User: Which surface of the target does this minibinder cover? The target is a cytochrome P460 domain-containing protein from Pseudomonadota.

Target sequence: MPIYHRLFLAVPVVVLMGVGQVQAQDAISADSFGCVRDMTPVEHFYVDNLLGDVDATVAVAQSADGGTYPEGSVVQLVPAEVMVKRETGFNPVTNDWEFFELDVSDQGTAIRVRGFAEVNNRFGGNCFACHVKAEPKWDLICGSDHGCDPIPITRDMISALQKTDPRCEPVALTDAEKSGLKSLQALSP

Starting binder: MTFEEFLEDFLDTAEAMLRLGERQMEEARDRGDRELYDELEREFFEGIIRRFLAMFRDYLRSQ

Modelled complex:
């Protein structure tokens, strides 16, 4: 009777480096976000695309007629807050946007809270509740005439926040921006 | 925040959510996608409920 020698080759588990797959699909993580000024400026905010097609995102952001942001679009005004366009069907209630509040430091980014219903900014306002008021063509993006409620911060305050992102290399502030930071400290709870 | 202010904020948000939902449902209807239409109706109803619950919890905590 022949007896088999079964060589159990320990097949090396080739962990296919699905790093791009995992990070592109479900792994929006703290590592997805960095220095806000490394993104592409559009007017007073910054855009990027986590799937790589930044030009498609920029085209929508610059459109005077609005449009729907493509999957992977990142829209960010200040370092602590970001919106990401998720895959079609992710959440129709937000038109597939996910909202994030971030803790940023010289150590990088931490996600404080994400989603929509409980994502509140530093002033206690819900990010989605304001953004959903944008006229439909703006795809929940709040520009000057998009229909959103006014925010309690000035352009100098916004610029100061962008310039003082601790994840970025330091840059000089104007006197107006220095004054804006002082005013922001007075507004903060 | 007063209860009246809370209600106004919720109603403003819900009306904006309804406008978005109506646009998406109309697009589904125009394509003849009955299954998507019904799903959108359910999802927006649930979304408005979730938004209300989150806002009301925050309102109660602020009292």
């Amino acid at each position: 009777m022949p007896i088999y020698h079964r060589l159990f080759l320990a097949v090396p588990v080739v962990v296919l480096m699905g790093v791009g797959q995992v990070q592109a699909q479900d792994a929006i993580s703290a590592d997805s976000f960095g220095c806000v000024r490394d993104m592409t400026p559009v007017e007073h905010f910054y855009v990027d695309n986590l799937l790589g097609d930044v030009d498609a995102t920029v085209a929508v952001a610059q459109s005077a007629d609005g449009g729907t942001y493509p999957e992977g679009s990142v829209v960010q005004l200040v370092p602590a807050e970001v919106m990401v366009k998720r895959e079609t069907g992710f959440n129709p209630v937000t038109n597939d946007w996910e909202f994030f509040e971030l803790d940023v430091s010289d150590q990088g980014t931490a996600i404080r809270v994400r989603g929509f219903a409980e994502v509140n900014n530093r002033f206690g306002g819900n990010c989605f509740a304001c953004h959903v008021k944008a006229e439909p063509k703006w795809d929940l993006i709040c520009g000057s005439d998009h229909g959103c409620d006014p925010i309690p911060i000035t352009r100098d305050m916004i610029s100061a926040l962008q310039k003082t992102d601790p994840r970025c290399e330091p840059v000089a502030l104007t006197d107006a921006e220095k004054s804006g930071l002082k005013s922001l400290q007075a507004l903060s709870p | 925040m007063t209860f009246e202010e809370f209600l106004e904020d919720f109603l403003d948000t819900a009306e904006a959510m309804l406008r978005l939902g109506e646009r998406q449902m109309e697009e589904a209807r125009d394509r003849g996608d009955r299954e998507l239409y019904d799903e959108l109706e359910r999802e927006f109803f649930e979304g408005i409920i979730r938004r209300f619950l989150a806002m009301f919890r925050d309102y109660l905590r602020s009292q």

Model: It covers a helical patch running from target Phe128 to Pro136, along with loops around Pro92 and Phe116. The binder's first helix lies across the patch and reaches the Pro92 loop, while its second spans both loops. Every structure and binding effect described here is a model's prediction, with no measurement behind it. Each trial makes substitutions in the template, meaning the best binder so far.

User: What happens with isoleucine in place of Leu20?

Model: Leu20, in the first helix, rests against target Asn95. Computed binding goes down sharply, and the variant has no reliable placement on the target. The two side chains differ only in branching, and the original contact does not explain so large an effect.

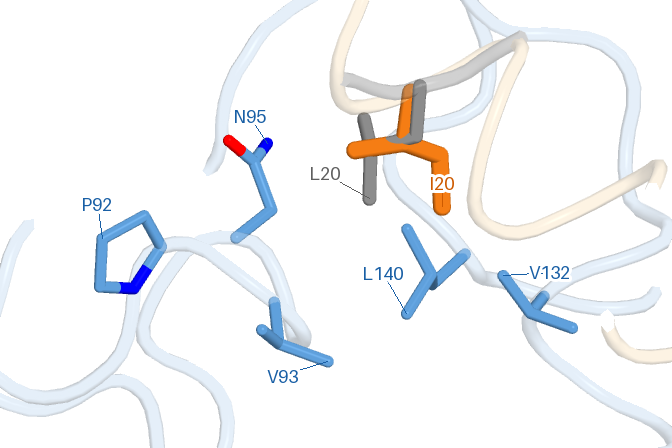
Isoleucine (orange) in place of Leu20 (gray), overlaid on the template's pose, with target Pro92, Val93, Asn95, Val132 and Leu140 in blue. Throughout, dashed lines are the polar contacts of just the one model drawn; the text counts only contacts that most of the models share.

User: How about leucine in place of Asp12, tyrosine in place of Leu40 and lysine in place of Arg50?

Model: Asp12 in the first helix grazes target Lys133, while Leu40 and Arg50 in the second meet target Pro92 and Phe116, respectively. Together these send computed binding far down, leaving no dependable pose. Tyrosine might crowd the proline, but its effect cannot be separated from the others.

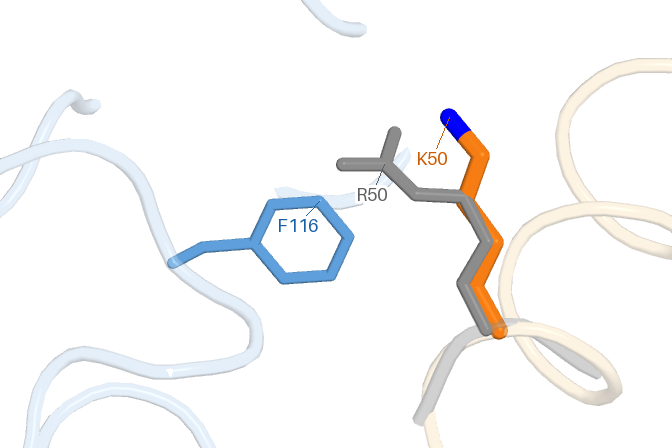
Lysine in place of Arg50, overlaid on the template's pose beside target Phe116.

User: And phenylalanine in place of Leu20?

Model: Replacing the leucine beside target Asn95 this way leaves computed binding about level, so the template stays. The ring keeps that contact, apparently adding little, and binder Gln24 stops packing against target Pro92.

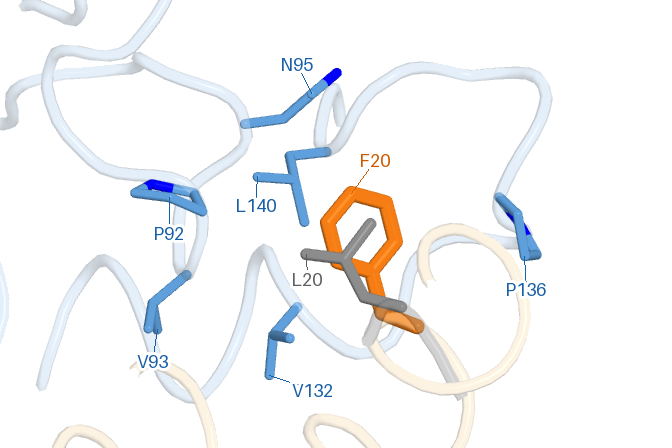
Phenylalanine in place of Leu20, among target residues including Pro92, Asn95 and Leu140.

User: What about methionine in place of Asp12, valine in place of Leu40 and asparagine in place of Asp58?

Model: Asp12 brushes target Lys133, Leu40 sits against target Pro92, and Asp58, late in the second helix, hydrogen-bonds to target Asn120. Computed binding goes down steeply, with no trustworthy pose. Binder positions 12 and 40 also change in the earlier triple substitution, which casts suspicion on them without isolating either.

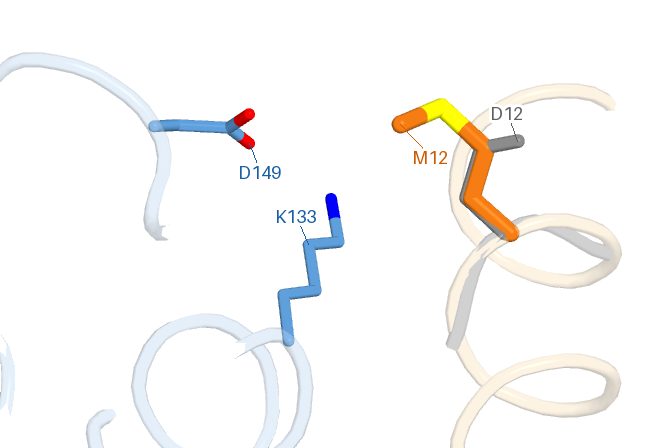
Methionine in place of Asp12, overlaid on the template's pose near target Lys133 and Asp149.

User: What does glutamate in place of Arg50 do?

Model: Arg50 lies against target Phe116. With glutamate, computed binding goes up by a large margin, and this becomes the template. Glu50 packs against both Phe116 and Ala117 of the target. Its shorter chain may fit this loop better, or it may ease repulsion among the binder's nearby arginines. No new salt bridge to the target accounts for the gain.

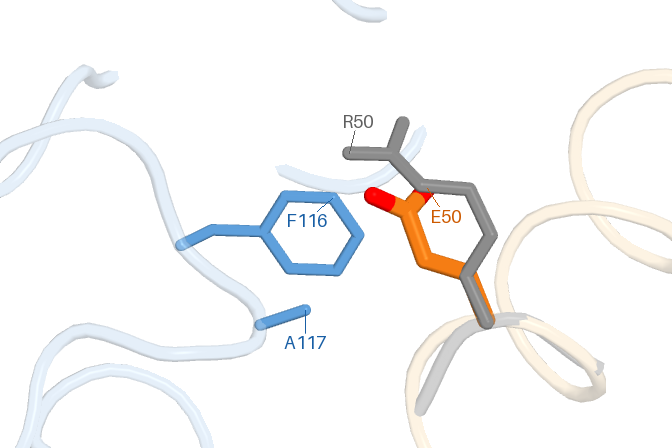
Glutamate in place of Arg50, with target Phe116 and Ala117.

User: How does phenylalanine in place of Leu20 fare on this template?

Model: Here Leu20 touches target Asn95 and Leu140. Computed binding goes down, so leucine stays. The ring retains both contacts, but binder Arg23 loses its hydrogen bond to the backbone of target Pro136, and binder Gln24 its packing against target Pro92. The extra bulk may disturb these neighbours one helical turn away.

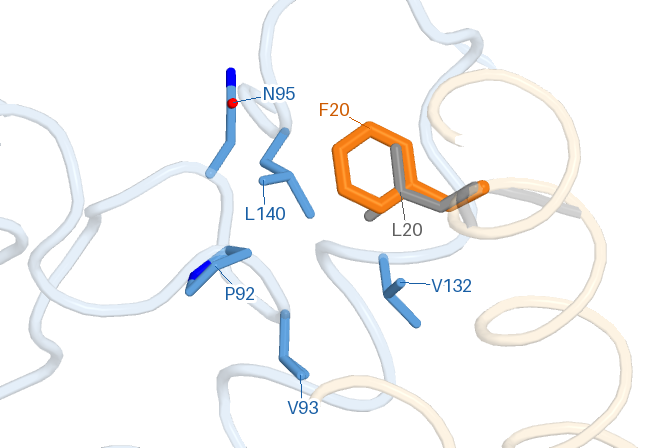
Phenylalanine in place of Leu20 near target Asn95 and Leu140, with the template overlaid on the new pose.

User: Suppose there is glutamate in place of Asp12?

Model: Asp12 only just reaches target Lys133. Computed binding is essentially unchanged, and the substitution is set aside. The longer glutamate forms a salt bridge with that lysine but also approaches target Asp149, so attraction and repulsion may cancel.

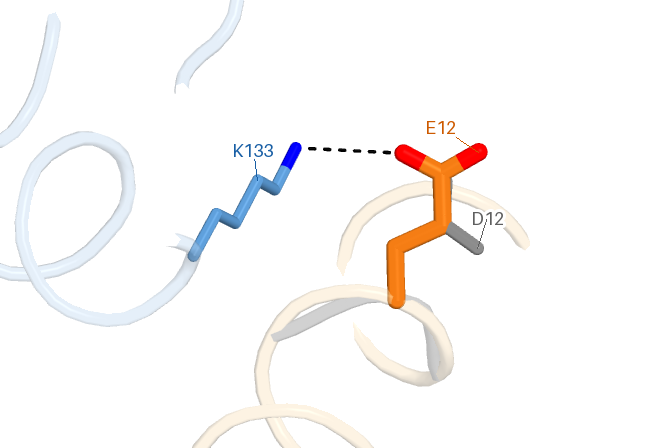
Glutamate in place of Asp12 beside target Lys133, with the template overlaid on the new pose.

User: And glutamine in place of Arg57?

Model: Arg57, in the second helix, forms a salt bridge with target Glu118. Computed binding holds steady, and the template keeps arginine. Glutamine merely skims that glutamate, suggesting the bridge contributes little overall, as is common for charge pairs exposed to water.

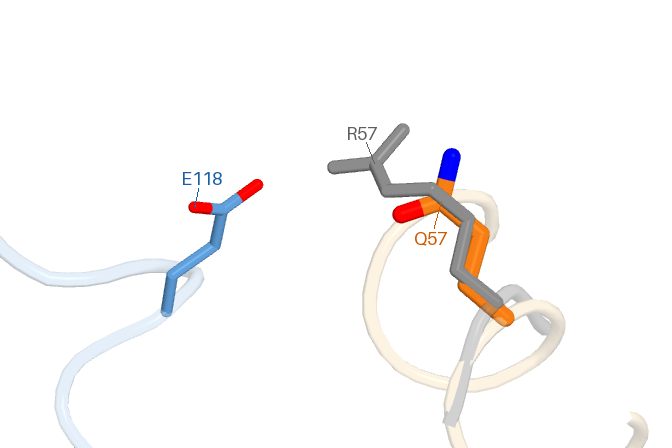
Glutamine in place of Arg57, with target Glu118.

User: What comes of methionine in place of Ala16?

Model: Ala16, in the first helix, nestles against target Val132 and Lys133. This substitution takes computed binding down and is not kept. Methionine touches the same pair, but the binder shifts: its Met17 leaves target Val132, its Leu20 leaves target Leu140, and its Arg23 loses the backbone hydrogen bond to target Pro136. A small side chain probably lets the helix sit closer.

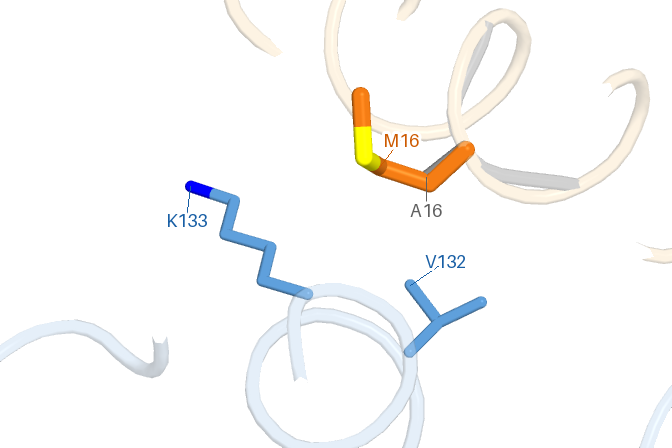
Methionine in place of Ala16 against target Val132 and Lys133, with the template overlaid on the new pose.

User: What about arginine in place of Leu36, arginine in place of Glu43 and histidine in place of Phe44?

Model: All lie in the second helix. Leu36 has no consistent target contact, Glu43 touches target Pro92, and Phe44 covers target Pro92 and Val93. Computed binding goes up, and all three enter the template. Arg36 grazes the proline and Arg43 packs against it, while His44 hydrogen-bonds to its backbone and keeps the valine contact. A polar ring may suit a loop with an available backbone carbonyl, though no single substitution can take the credit.

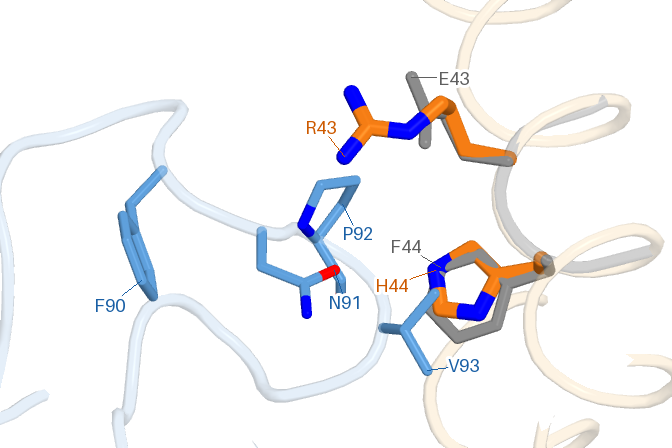
Arginine in place of Glu43 and histidine in place of Phe44, with target Phe90, Asn91, Pro92 and Val93.

User: What follows from glutamine in place of Arg51?

Model: Arg51, in the second helix, hydrogen-bonds to the backbone of target Ala117 and leans on target Asn126. Up goes computed binding, and glutamine is carried forward. Gln51 packs against target Ala117 and Phe128 and hydrogen-bonds to Asn126, so a shorter, uncharged side chain seems to fit better here. Elsewhere, binder Asp9 gains a salt bridge with target Lys133, while nearing the like charge of target Asp149.

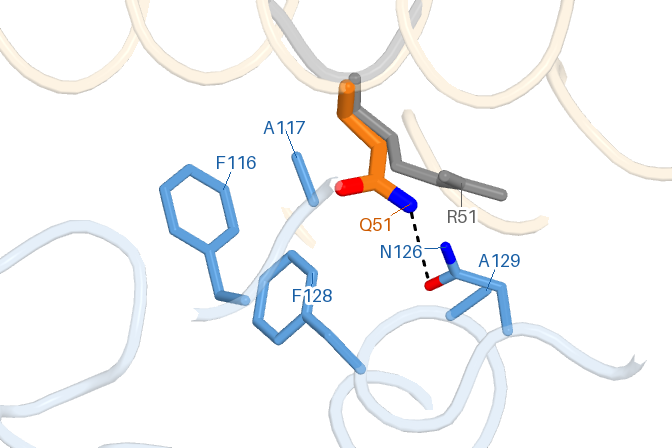
Glutamine in place of Arg51, among target residues including Ala117, Asn126 and Phe128.

User: And valine in place of Thr13?

Model: Thr13, in the first helix, rests on target Ala129. Computed binding hardly moves, so threonine remains. The similarly shaped valine makes the same contact, which suggests the hydroxyl is dispensable.

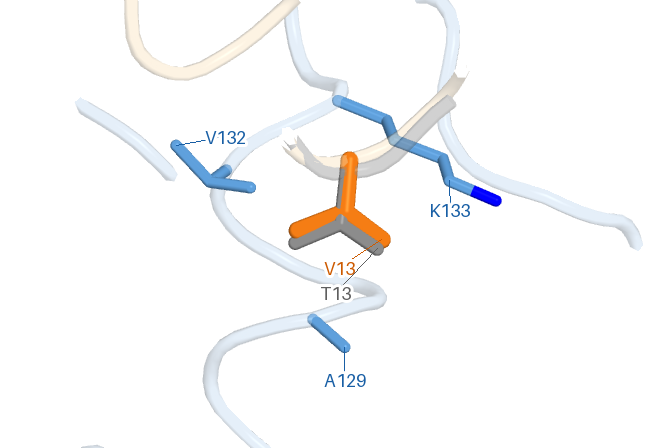
Valine in place of Thr13, with target Ala129, Val132 and Lys133.

User: How about leucine in place of Met17, tryptophan in place of Gly47 and alanine in place of Glu50?

Model: Met17 in the first helix contacts target Phe128 and Val132. In the second, Gly47 lightly touches target Val93 and Phe116, and Glu50 meets target Phe116 and Ala117. Computed binding goes a long way down, and no convincing pose emerges. Tryptophan may not fit where glycine sits, although lost packing at either other position could also matter.

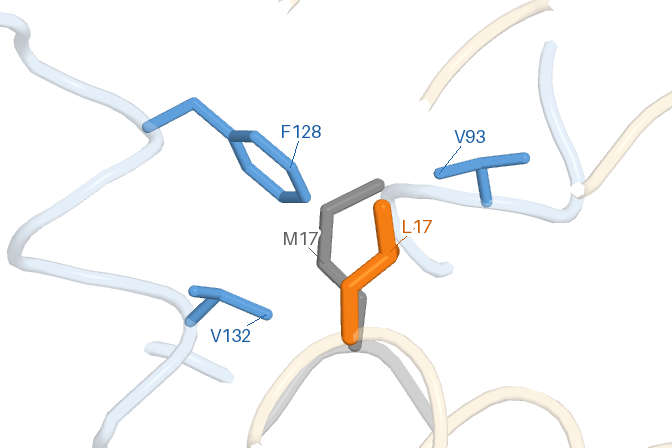
Leucine in place of Met17, with target Val93, Phe128 and Val132.

User: What happens with leucine in place of Arg43, isoleucine in place of Gln51 and asparagine in place of Asp58?

Model: Arg43 touches target Pro92, Gln51 engages target Ala117, Asn126 and Phe128, and Asp58 hydrogen-bonds to target Asn120. Computed binding stays about the same, and the template stands. Leu43 keeps the proline contact, and Ile51 trades the Asn126 hydrogen bond for packing against target Phe116. Asn58 bonds to both Asn120 and the backbone of target Gly124, while binder Arg57 loses its salt bridge. Gains and losses plausibly balance.

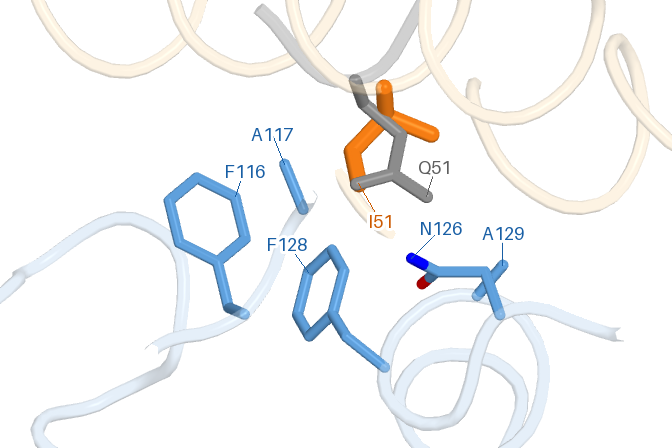
Isoleucine in place of Gln51, among target residues including Phe116, Ala117 and Phe128.

User: What about tyrosine in place of Thr13, methionine in place of Gln24 and methionine in place of His44?

Model: Thr13 meets target Ala129, and Gln24 hydrogen-bonds to target Asn95 and the backbone of Pro92. His44 in this template just packs against target Val93. Computed binding goes down heavily. The binder adopts a different pose, with Tyr13 at target Asn91 and Phe116, Met24 at target Phe128 and Ala129, and Met44 at target Val93 and Phe128. Added bulk at 13 or lost hydrogen bonds at 24 could drive the rearrangement.

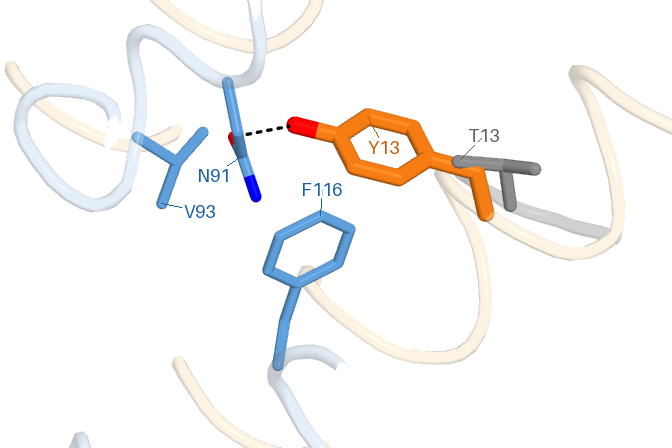
Tyrosine in place of Thr13 near target Asn91, Val93 and Phe116, with the template overlaid on the new pose.

User: And valine in place of Leu20?

Model: Leu20 still lies against target Asn95. There is no real change in computed binding, and leucine is retained. Valine makes only glancing contact with target Pro92, Val93, Val132 and Leu140. Close packing here seems optional in this template, and since valine branches like isoleucine, branching alone is a poor explanation for that earlier result.

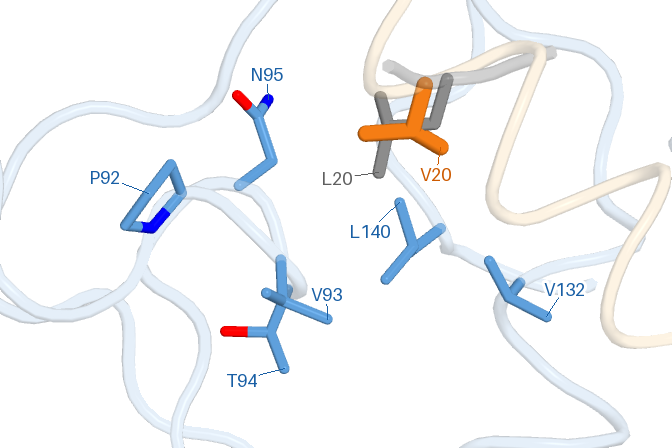
Valine in place of Leu20, with target Pro92 through Asn95, Val132 and Leu140.

User: What of valine in place of Arg23, methionine in place of His44 and tyrosine in place of Ala54?

Model: These binder residues touch target Pro136, Val93 and Ala117, respectively. Computed binding comes out roughly even, so none is adopted. Val23 keeps its contact, Met44 has no lasting one, and Tyr54 spans target Ala117 and Glu118. Binder Arg19 gains a hydrogen bond to the backbone of target Ala134, and binder Arg43 one to target Asn91. Perhaps offsetting this, target Glu118 loses its bridge to binder Arg57 and lies near the like charge of binder Glu50.

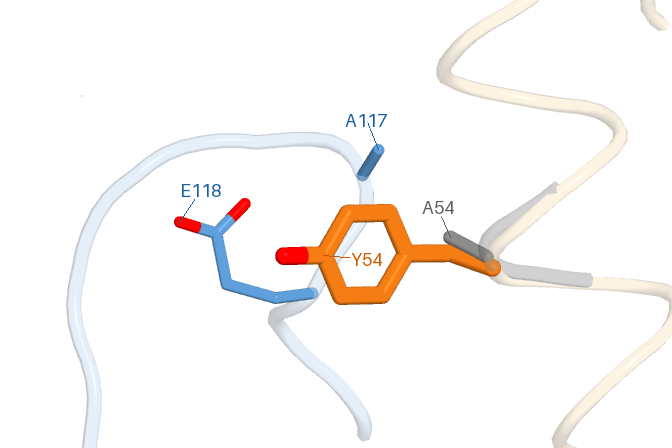
Tyrosine in place of Ala54, with target Ala117 and Glu118.

User: How about tyrosine in place of Asp12, tryptophan in place of Thr13 and phenylalanine in place of Gln24?

Model: Asp12 skims target Lys133, Thr13 sits on target Ala129, and Gln24 bonds to target Pro92 and Asn95. Computed binding goes down markedly, and the binder cannot be placed with confidence. Once again, a large ring at 13 accompanies the loss of glutamine at 24, so crowding and missing hydrogen bonds both remain possible causes.

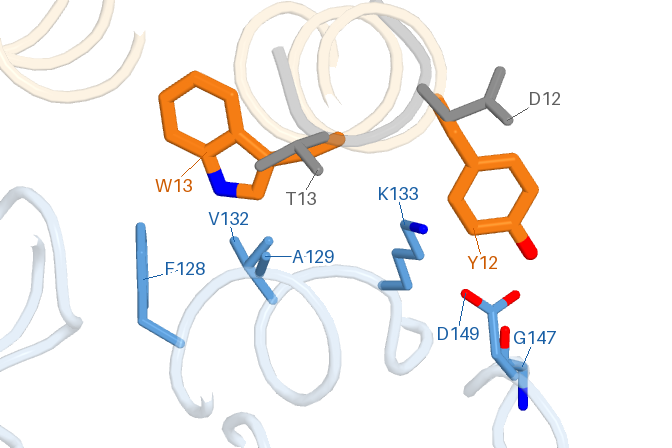
Tryptophan in place of Thr13 and tyrosine in place of Asp12, overlaid on the template's pose near target Ala129, Lys133 and Asp149.

User: Which design is best overall, and what does this target want from a binder?

Model: The best carries Arg36, Arg43, His44, Glu50 and Gln51, and its computed binding is far up on the start.

Final binder: MTFEEFLEDFLDTAEAMLRLGERQMEEARDRGDRERYDELERRHFEGIIEQFLAMFRDYLRSQ

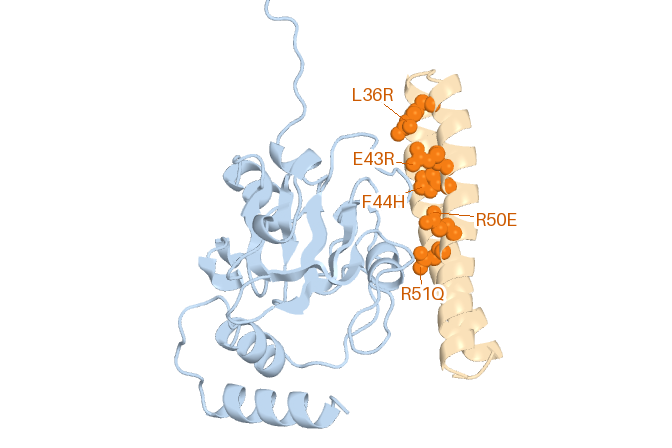
The whole final complex, with the target pale blue, the binder pale orange and side chains that differ from the start as orange spheres.

The predictions most clearly favor glutamate over arginine at binder position 50, against target Phe116 and Ala117, and glutamine over arginine at 51, reaching target Asn126 and Phe128. Beside the target's Pro92 loop, they favor binder Arg36, Arg43 and His44 as a group.

In the first helix, they favor a small residue at 16, facing target Val132 and Lys133, and a compact threonine or valine at 13. Leucine is the safest choice at 20, where the effects of replacements vary. Keeping binder Met17 and Leu40 for hydrophobic packing, Gln24 for hydrogen bonding and Gly47 for space looks prudent, though that evidence comes only from combined substitutions.

Making a salt bridge from binder position 12 or breaking one from 57 matters little to computed binding. The predictions favor avoiding isoleucine at 20, extra bulk at 16, and combinations that put a large ring at 13 while removing the hydrogen bonds at 24.